# Tuning an antibody Fv against SulA

SulA is a bacterial inhibitor of cell division, and the sequence used here, from Alkalimonas, may represent one domain of the protein. The site comprised neighboring strands bordered by loops and helices.

Target sequence: MSSPQSRKQTSMNISNQPGLHYCLPSAEQQESRYLHELLQQQQHAKGWTLILAPETTSLKVLADMEVFQQSRTLLIHRKQIQDLAGTLKKAILAGTCSCIINFAELTDLQQTHELSLLAESCGCAVYCFTTNTSWCH

Starting Fv: VH: EVQLVESGGGLVKPGGSLKLSCAASGFNFDNSIMSWVRQTPEKRLEWVAMIFFFGLGQYYPDSVKGRFTISRDNAKNTLYLQMSSLRSEDTAMYYCARERRPPEFDYWGQGTLVTVSA VL: DIQMTQSPASQSASLGESVTITCLASQTGSNSAAWYQQKPGKSPQLLIYADDDLADGVPSRFSGSGSGTKFSFKISSLQAEDFVSYYCQQFPNSTITFGGGTKLEIK

All structures and effects on binding here came from computational prediction, and none was measured. Numbering runs sequentially along each chain. Antibody residues are marked VH or VL, and all others belong to SulA.

At the start, VH covered a largely hydrophobic patch including Trp48, Leu50, Leu74 and Ile76, while VL met Lys46 and the stretch from Ser71 to Thr73. Each round was compared with the reference, the best design up to that point.

## Round 1

VH L56R + VH P103Y + VL N31L was predicted to be deleterious. VH Leu56 had rested against Ile76 and Thr87, while VH Pro103 and VL Asn31 only grazed SulA. Arginine may have suited that nonpolar contact poorly, but the variant could not be placed reliably on the target, so the cause remained open.

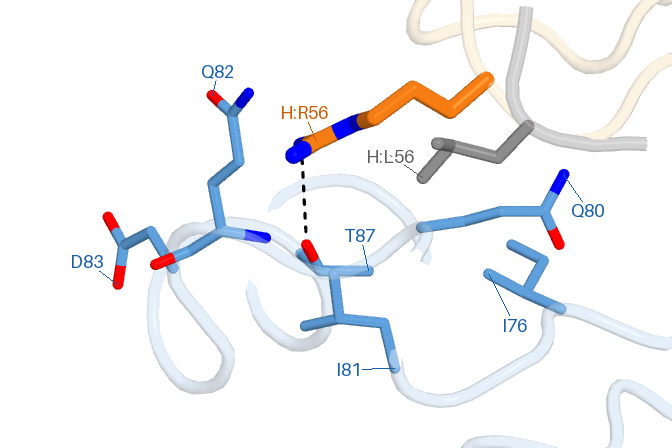
VH L56R near SulA Ile76 and Thr87, with the old side chain gray, the new one orange and target residues blue. Dashes in these pictures mark polar contacts in a single prediction; the description keeps to bonds found in a majority of the models.

## Round 2

With VH F54K + VH L56N + VL S94Y, predicted affinity decreased. VH Phe54 had lain against Lys90, and VL Ser94 had hydrogen-bonded to the Thr73 backbone. No dependable pose emerged. Possible costs included putting a positive charge beside Lys90, replacing leucine with a polar group and crowding the strand with tyrosine.

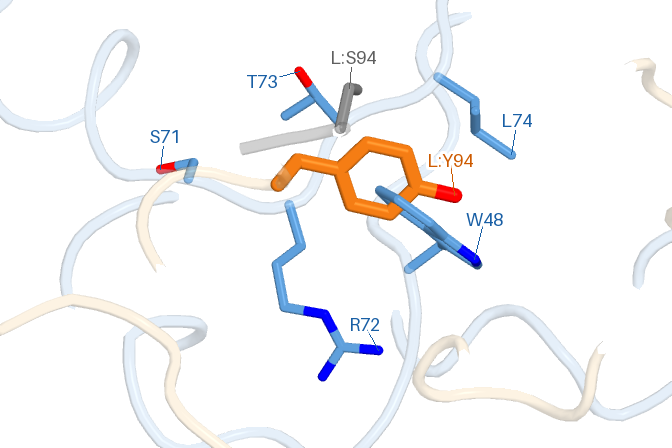
VL S94Y near SulA Arg72, Thr73 and Leu74, with the variant overlaid on the earlier pose.

## Round 3

VH P102N + VL G29Q + VL S94T was computed to be unfavorable. VH Pro102 had brushed Lys46 and Arg72, and VL Gly29 had no consistent partner. Threonine kept the hydroxyl of VL Ser94 but added a branch, while losing proline and glycine could have reshaped the loops. The binding geometry was too uncertain to separate these effects.

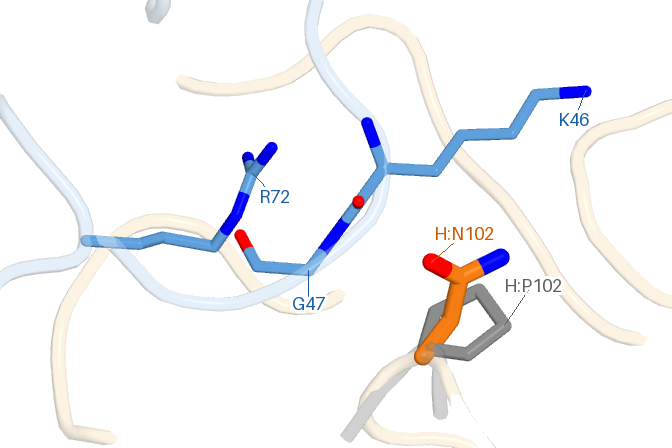
VH P102N beside SulA Lys46, Gly47 and Arg72.

## Round 4

The variant VH F54S + VH P102V + VL D53G was less likely to bind, by the model. It gave up the aromatic ring against Lys90, the rigid proline in CDR-H3 and an acidic group at the fringe of Lys46. Any of these losses could have mattered, and no convincing complex was obtained.

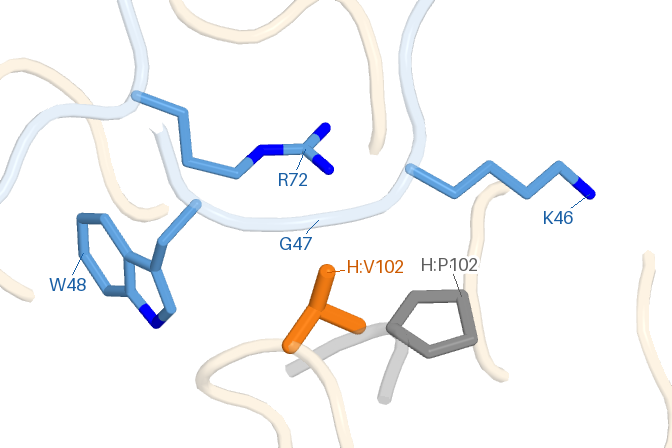
VH P102V near SulA Lys46, Trp48 and Arg72.

## Round 5

Predicted affinity fell with VL S30V + VL F91Y + VL S94G. VL Ser30 had made no lasting contact, and VL Phe91 had leaned on Arg72. Glycine removed the VL Ser94 hydroxyl that had bonded to Thr73, a plausible cost that the unresolved pose could not confirm. The starting design remained the reference.

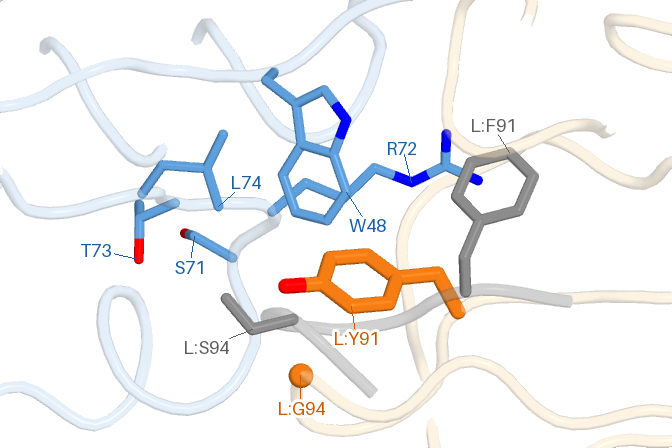
VL S94G + VL F91Y near SulA Trp48, Arg72 and Thr73.

## Round 6

VH F53N + VH R101K + VL S32D was predicted to be beneficial and became the reference. VL Ser32 had lacked a regular partner, whereas aspartate formed a salt bridge with Arg72. VH Asn53 traded phenylalanine's packing on Ala91 for contact with Ala94 and a hydrogen bond to the Lys90 backbone. VH Lys101 lay against Gly95, without arginine's backbone hydrogen bond there or its contact with Thr96.

Elsewhere, VH Glu99 gained a hydrogen bond to Trp48, VH Met50 reached Leu74 and VH Leu56 reached Ala91, although VH Phe52 left Ile76. The new polar pairings plausibly helped, but no mutation could be credited individually.

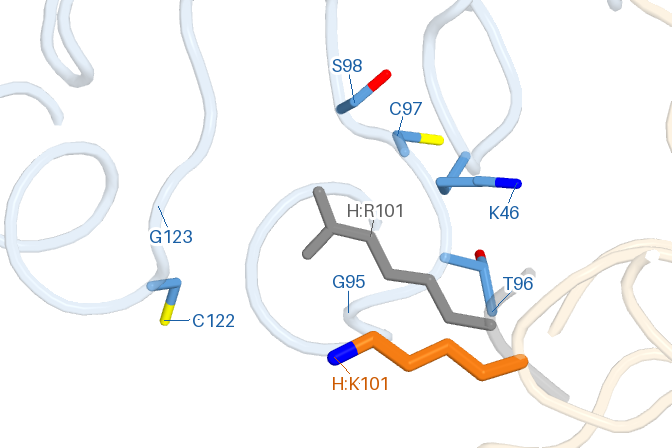
VH R101K near SulA Gly95, Thr96 and Cys97.

## Round 7

VL S30G + VL P92K + VL N93T was computed to be strongly unfavorable. In the new reference, all three original residues had only skimmed SulA around Ser71. Such light contacts did not explain the large drop, and the variant had no trustworthy pose. A change in loop shape was one possibility.

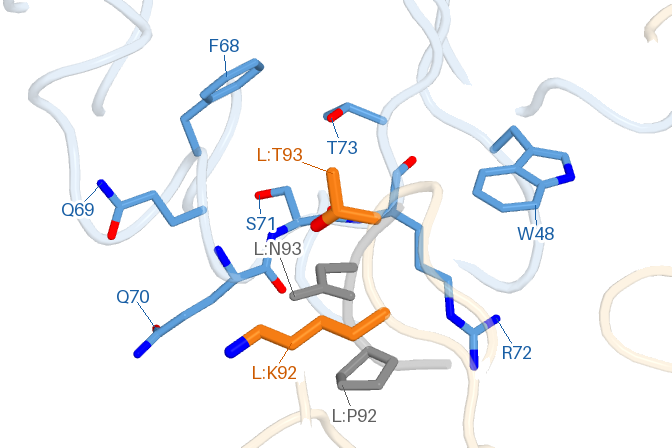
VL N93T + VL P92K near SulA Gln69, Ser71 and Thr73, with the variant overlaid on the earlier pose.

## Round 8

Predicted affinity decreased sharply with VH Y59F + VL S30I + VL N93D. VH Tyr59 had covered Leu74 and hydrogen-bonded to the Leu75 backbone, and phenylalanine lacks its hydroxyl. The VL mutations added bulk near Gln70 and charge near Ser71. Without a settled pose, the missing hydroxyl was only one suspect.

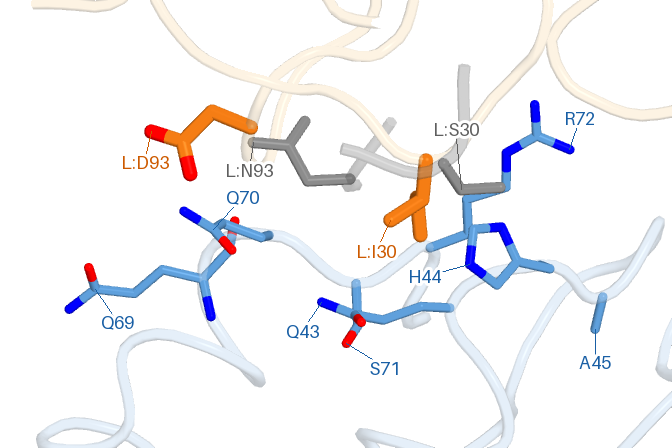
VL N93D + VL S30I near SulA Gln70, Ser71 and Arg72, with the variant overlaid on the earlier pose.

## Round 9

VH E99W + VL G29H + VL F91D made the Fv much less likely to bind, by the model. VH Glu99 had both touched and hydrogen-bonded to Trp48, and a bulky tryptophan could not offer the same acceptor. Aspartate removed the ring lying on Arg72, and histidine enlarged a position bordering Gln70. Where this variant would sit was unclear.

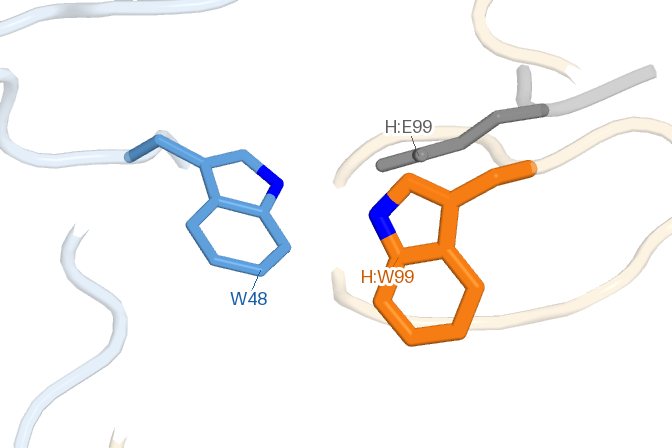
VH E99W beside SulA Trp48.

## Round 10

VL G29T + VL S30D + VL D32W was predicted to be highly deleterious. Tryptophan removed the charge that had paired with Arg72, while the other mutations altered light contacts near Gln70. The new aspartate nearby evidently did not rescue the combination, which yielded no reliable complex.

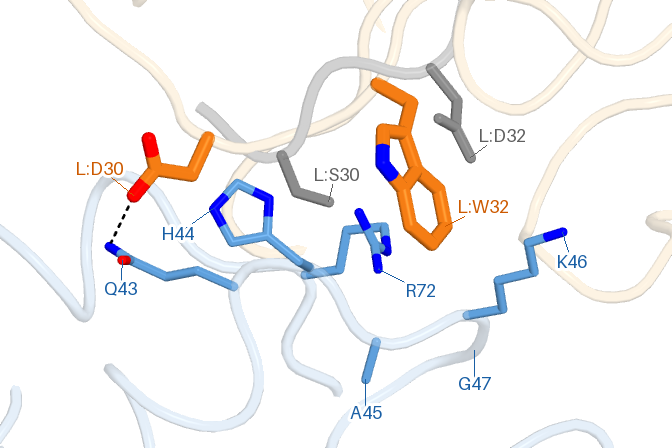
VL D32W + VL S30D near SulA His44, Lys46 and Arg72.

## Round 11

With VH N31K + VH G57A + VL N93T, predicted affinity increased, and this variant became the reference. VL Asn93 had made only glancing contacts. Threonine settled against Phe68 and hydrogen-bonded to Thr73 and the backbones of Phe68, Gln69 and Ser71, probably helped by having both a methyl and a hydroxyl. Its presence in round 7 showed that the outcome depended on the accompanying mutations.

VH Lys31 turned a faint contact with Ala94 into packing, and the methyl of VH Ala57 reached Ile76. VH Phe52 also returned to Ile76, while VH Asn53 moved its hydrogen bond from Lys90 to Thr96.

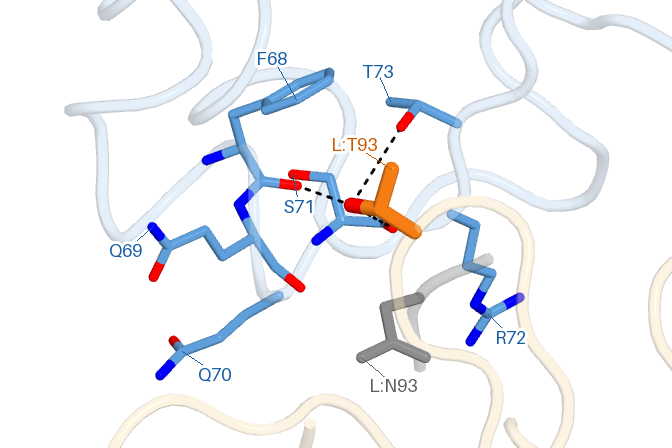
VL N93T beside SulA Phe68, Gln69, Ser71 and Thr73.

## Round 12

VH I33S + VL T28E + VL D51E was computed to be very unfavorable. VH Ile33 had pressed against Thr96, VL Thr28 had grazed Gln70, and VL Asp51 had formed a salt bridge with Lys46. Serine offered less nonpolar surface, and glutamate's extra length may have misplaced the charge. The pose was too doubtful to check either idea.

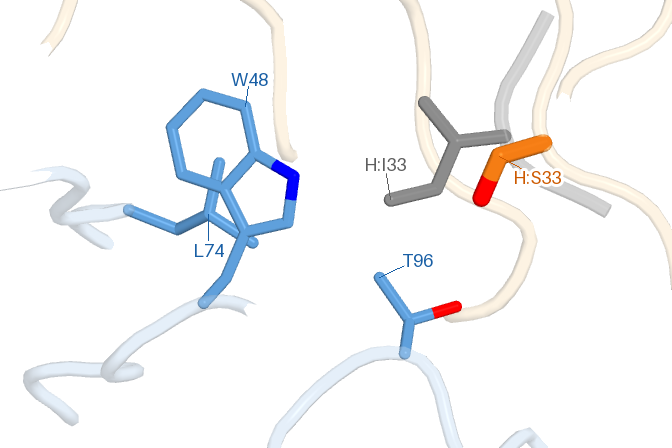
VH I33S near SulA Trp48, Leu74 and Thr96.

## Round 13

The combination VH R100L + VH P103R + VL D32H lowered predicted affinity. VH position 100 had no steady partner with either residue. VH Arg103 kept proline's contact with Trp48 but not with Arg72. VL Asp32 by then only brushed Arg72, and histidine packed against it, as did VH Pro102.

The cost may have arisen elsewhere: VH Met50 left Trp48, VL Asp51 lost its salt bridge to Lys46, and VL Thr93 lost its hydrogen bond to Phe68.

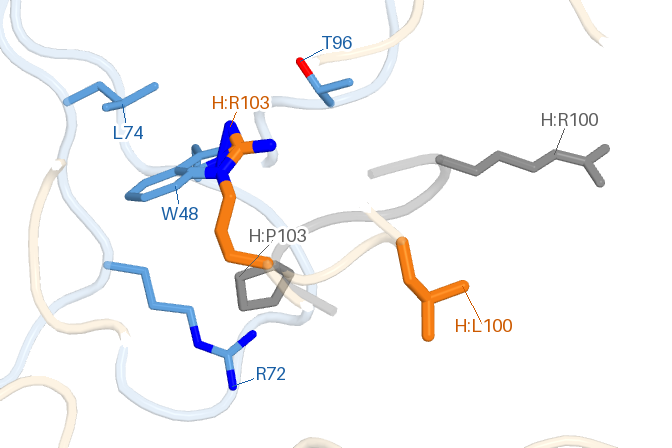
VH P103R + VH R100L near SulA Trp48, Arg72 and Leu74.

## Round 14

By the model, VH F54T + VL F91L + VL S94T was far less likely to bind. VH Thr54 still touched Lys90, but VL Leu91 barely reached Arg72, and VL Thr94 lost the hydrogen bonds that serine had made with the Thr73 backbone. Threonine's branch may have disturbed this close pairing.

VH Ala57 also left Ile76, VH Leu56 left Lys90, and VH Asn53 switched from Thr96 back to Lys90. New packing of VH Ile33 on Trp48 and VH Phe52 on Ala91 apparently did not compensate.

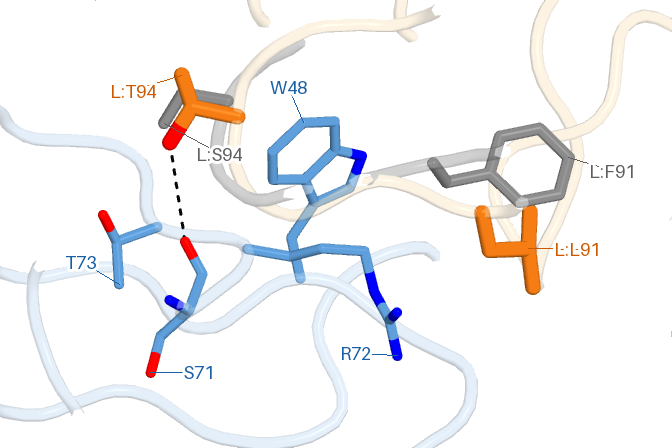
VL S94T + VL F91L near SulA Trp48, Arg72 and Thr73, with the old binder overlaid on the new pose.

## Round 15

VL F91L + VL P92K + VL I96T was computed to be favorable and was carried forward. VL Leu91 packed against both Trp48 and Arg72, extending phenylalanine's contact with Arg72. VL Lys92 lay along Gln69, which proline had only grazed, while VL position 96 still had no consistent partner. VH Phe54 gained Ala94, and VH Pro102 gained Gly47 and Arg72. Lost were VH Phe52 on Ile76, VH Pro103 on Trp48 and a salt bridge from VL Asp53 to Lys46.

VL F91L and VL P92K had each appeared in a poorer variant. Retaining VH Phe54, VL Ser94 and VL Ser30 may have let them fit here.

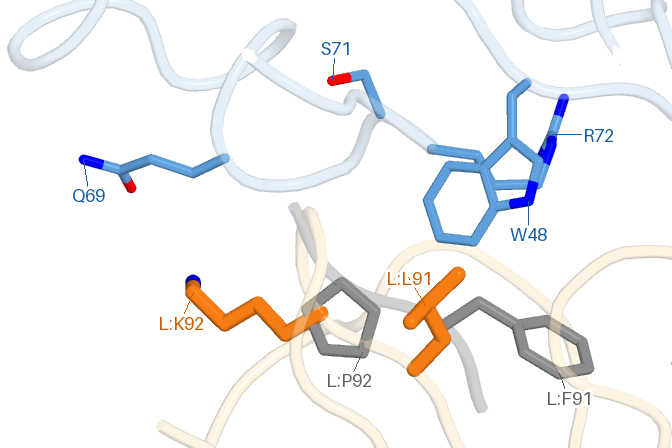
VL F91L + VL P92K near SulA Trp48, Gln69 and Arg72.

## The resulting design

The round 15 variant was best overall, with a confidently modelled interface and much higher predicted affinity than the start. It carried VH N31K + F53N + G57A + R101K and VL S32D + F91L + P92K + N93T + I96T.

Final Fv: VH: EVQLVESGGGLVKPGGSLKLSCAASGFNFDKSIMSWVRQTPEKRLEWVAMIFNFGLAQYYPDSVKGRFTISRDNAKNTLYLQMSSLRSEDTAMYYCARERKPPEFDYWGQGTLVTVSA VL: DIQMTQSPASQSASLGESVTITCLASQTGSNDAAWYQQKPGKSPQLLIYADDDLADGVPSRFSGSGSGTKFSFKISSLQAEDFVSYYCQQLKTSTTTFGGGTKLEIK

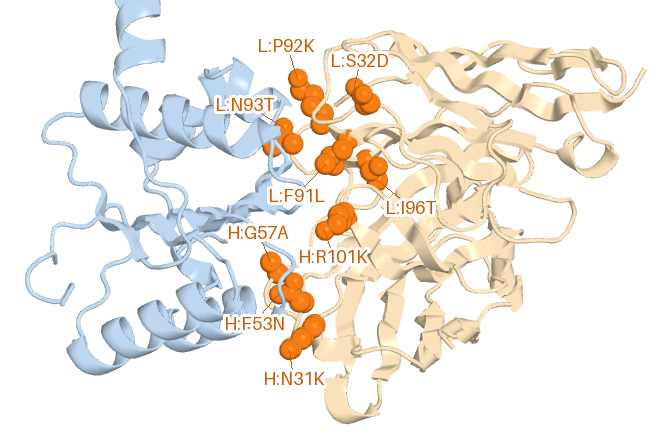
The whole final complex, with SulA pale blue, the Fv pale orange and side chains differing from the start as orange spheres.

## What SulA asked of a binder

The predictions favored nonpolar cover for the strands and adjacent helix: VH Met50 and Phe52 over Leu74, a small VH Ala57 against Ile76, and VH Phe54 and Leu56 along Lys90. Trp48 was met by VH Pro102 and VL Leu91, with VH Glu99 accepting a hydrogen bond.

The backbone from Gln69 to Thr73 suited small hydroxyl-bearing residues at VL 30, 93 and 94, while VH Tyr59 bonded to the Leu75 backbone. At the margins, VH Asn53 paired with Thr96 and VL Asp51 with Lys46. The salt bridge from VL Asp32 to Arg72 did not persist.

The predictions argued against replacing VL Ser30 or Ser94, even conservatively at the latter, against polar residues at VH 54 and 56, and against removing the VH prolines at 102 and 103. Because mutations always came in groups, these preferences remained inferences about combinations.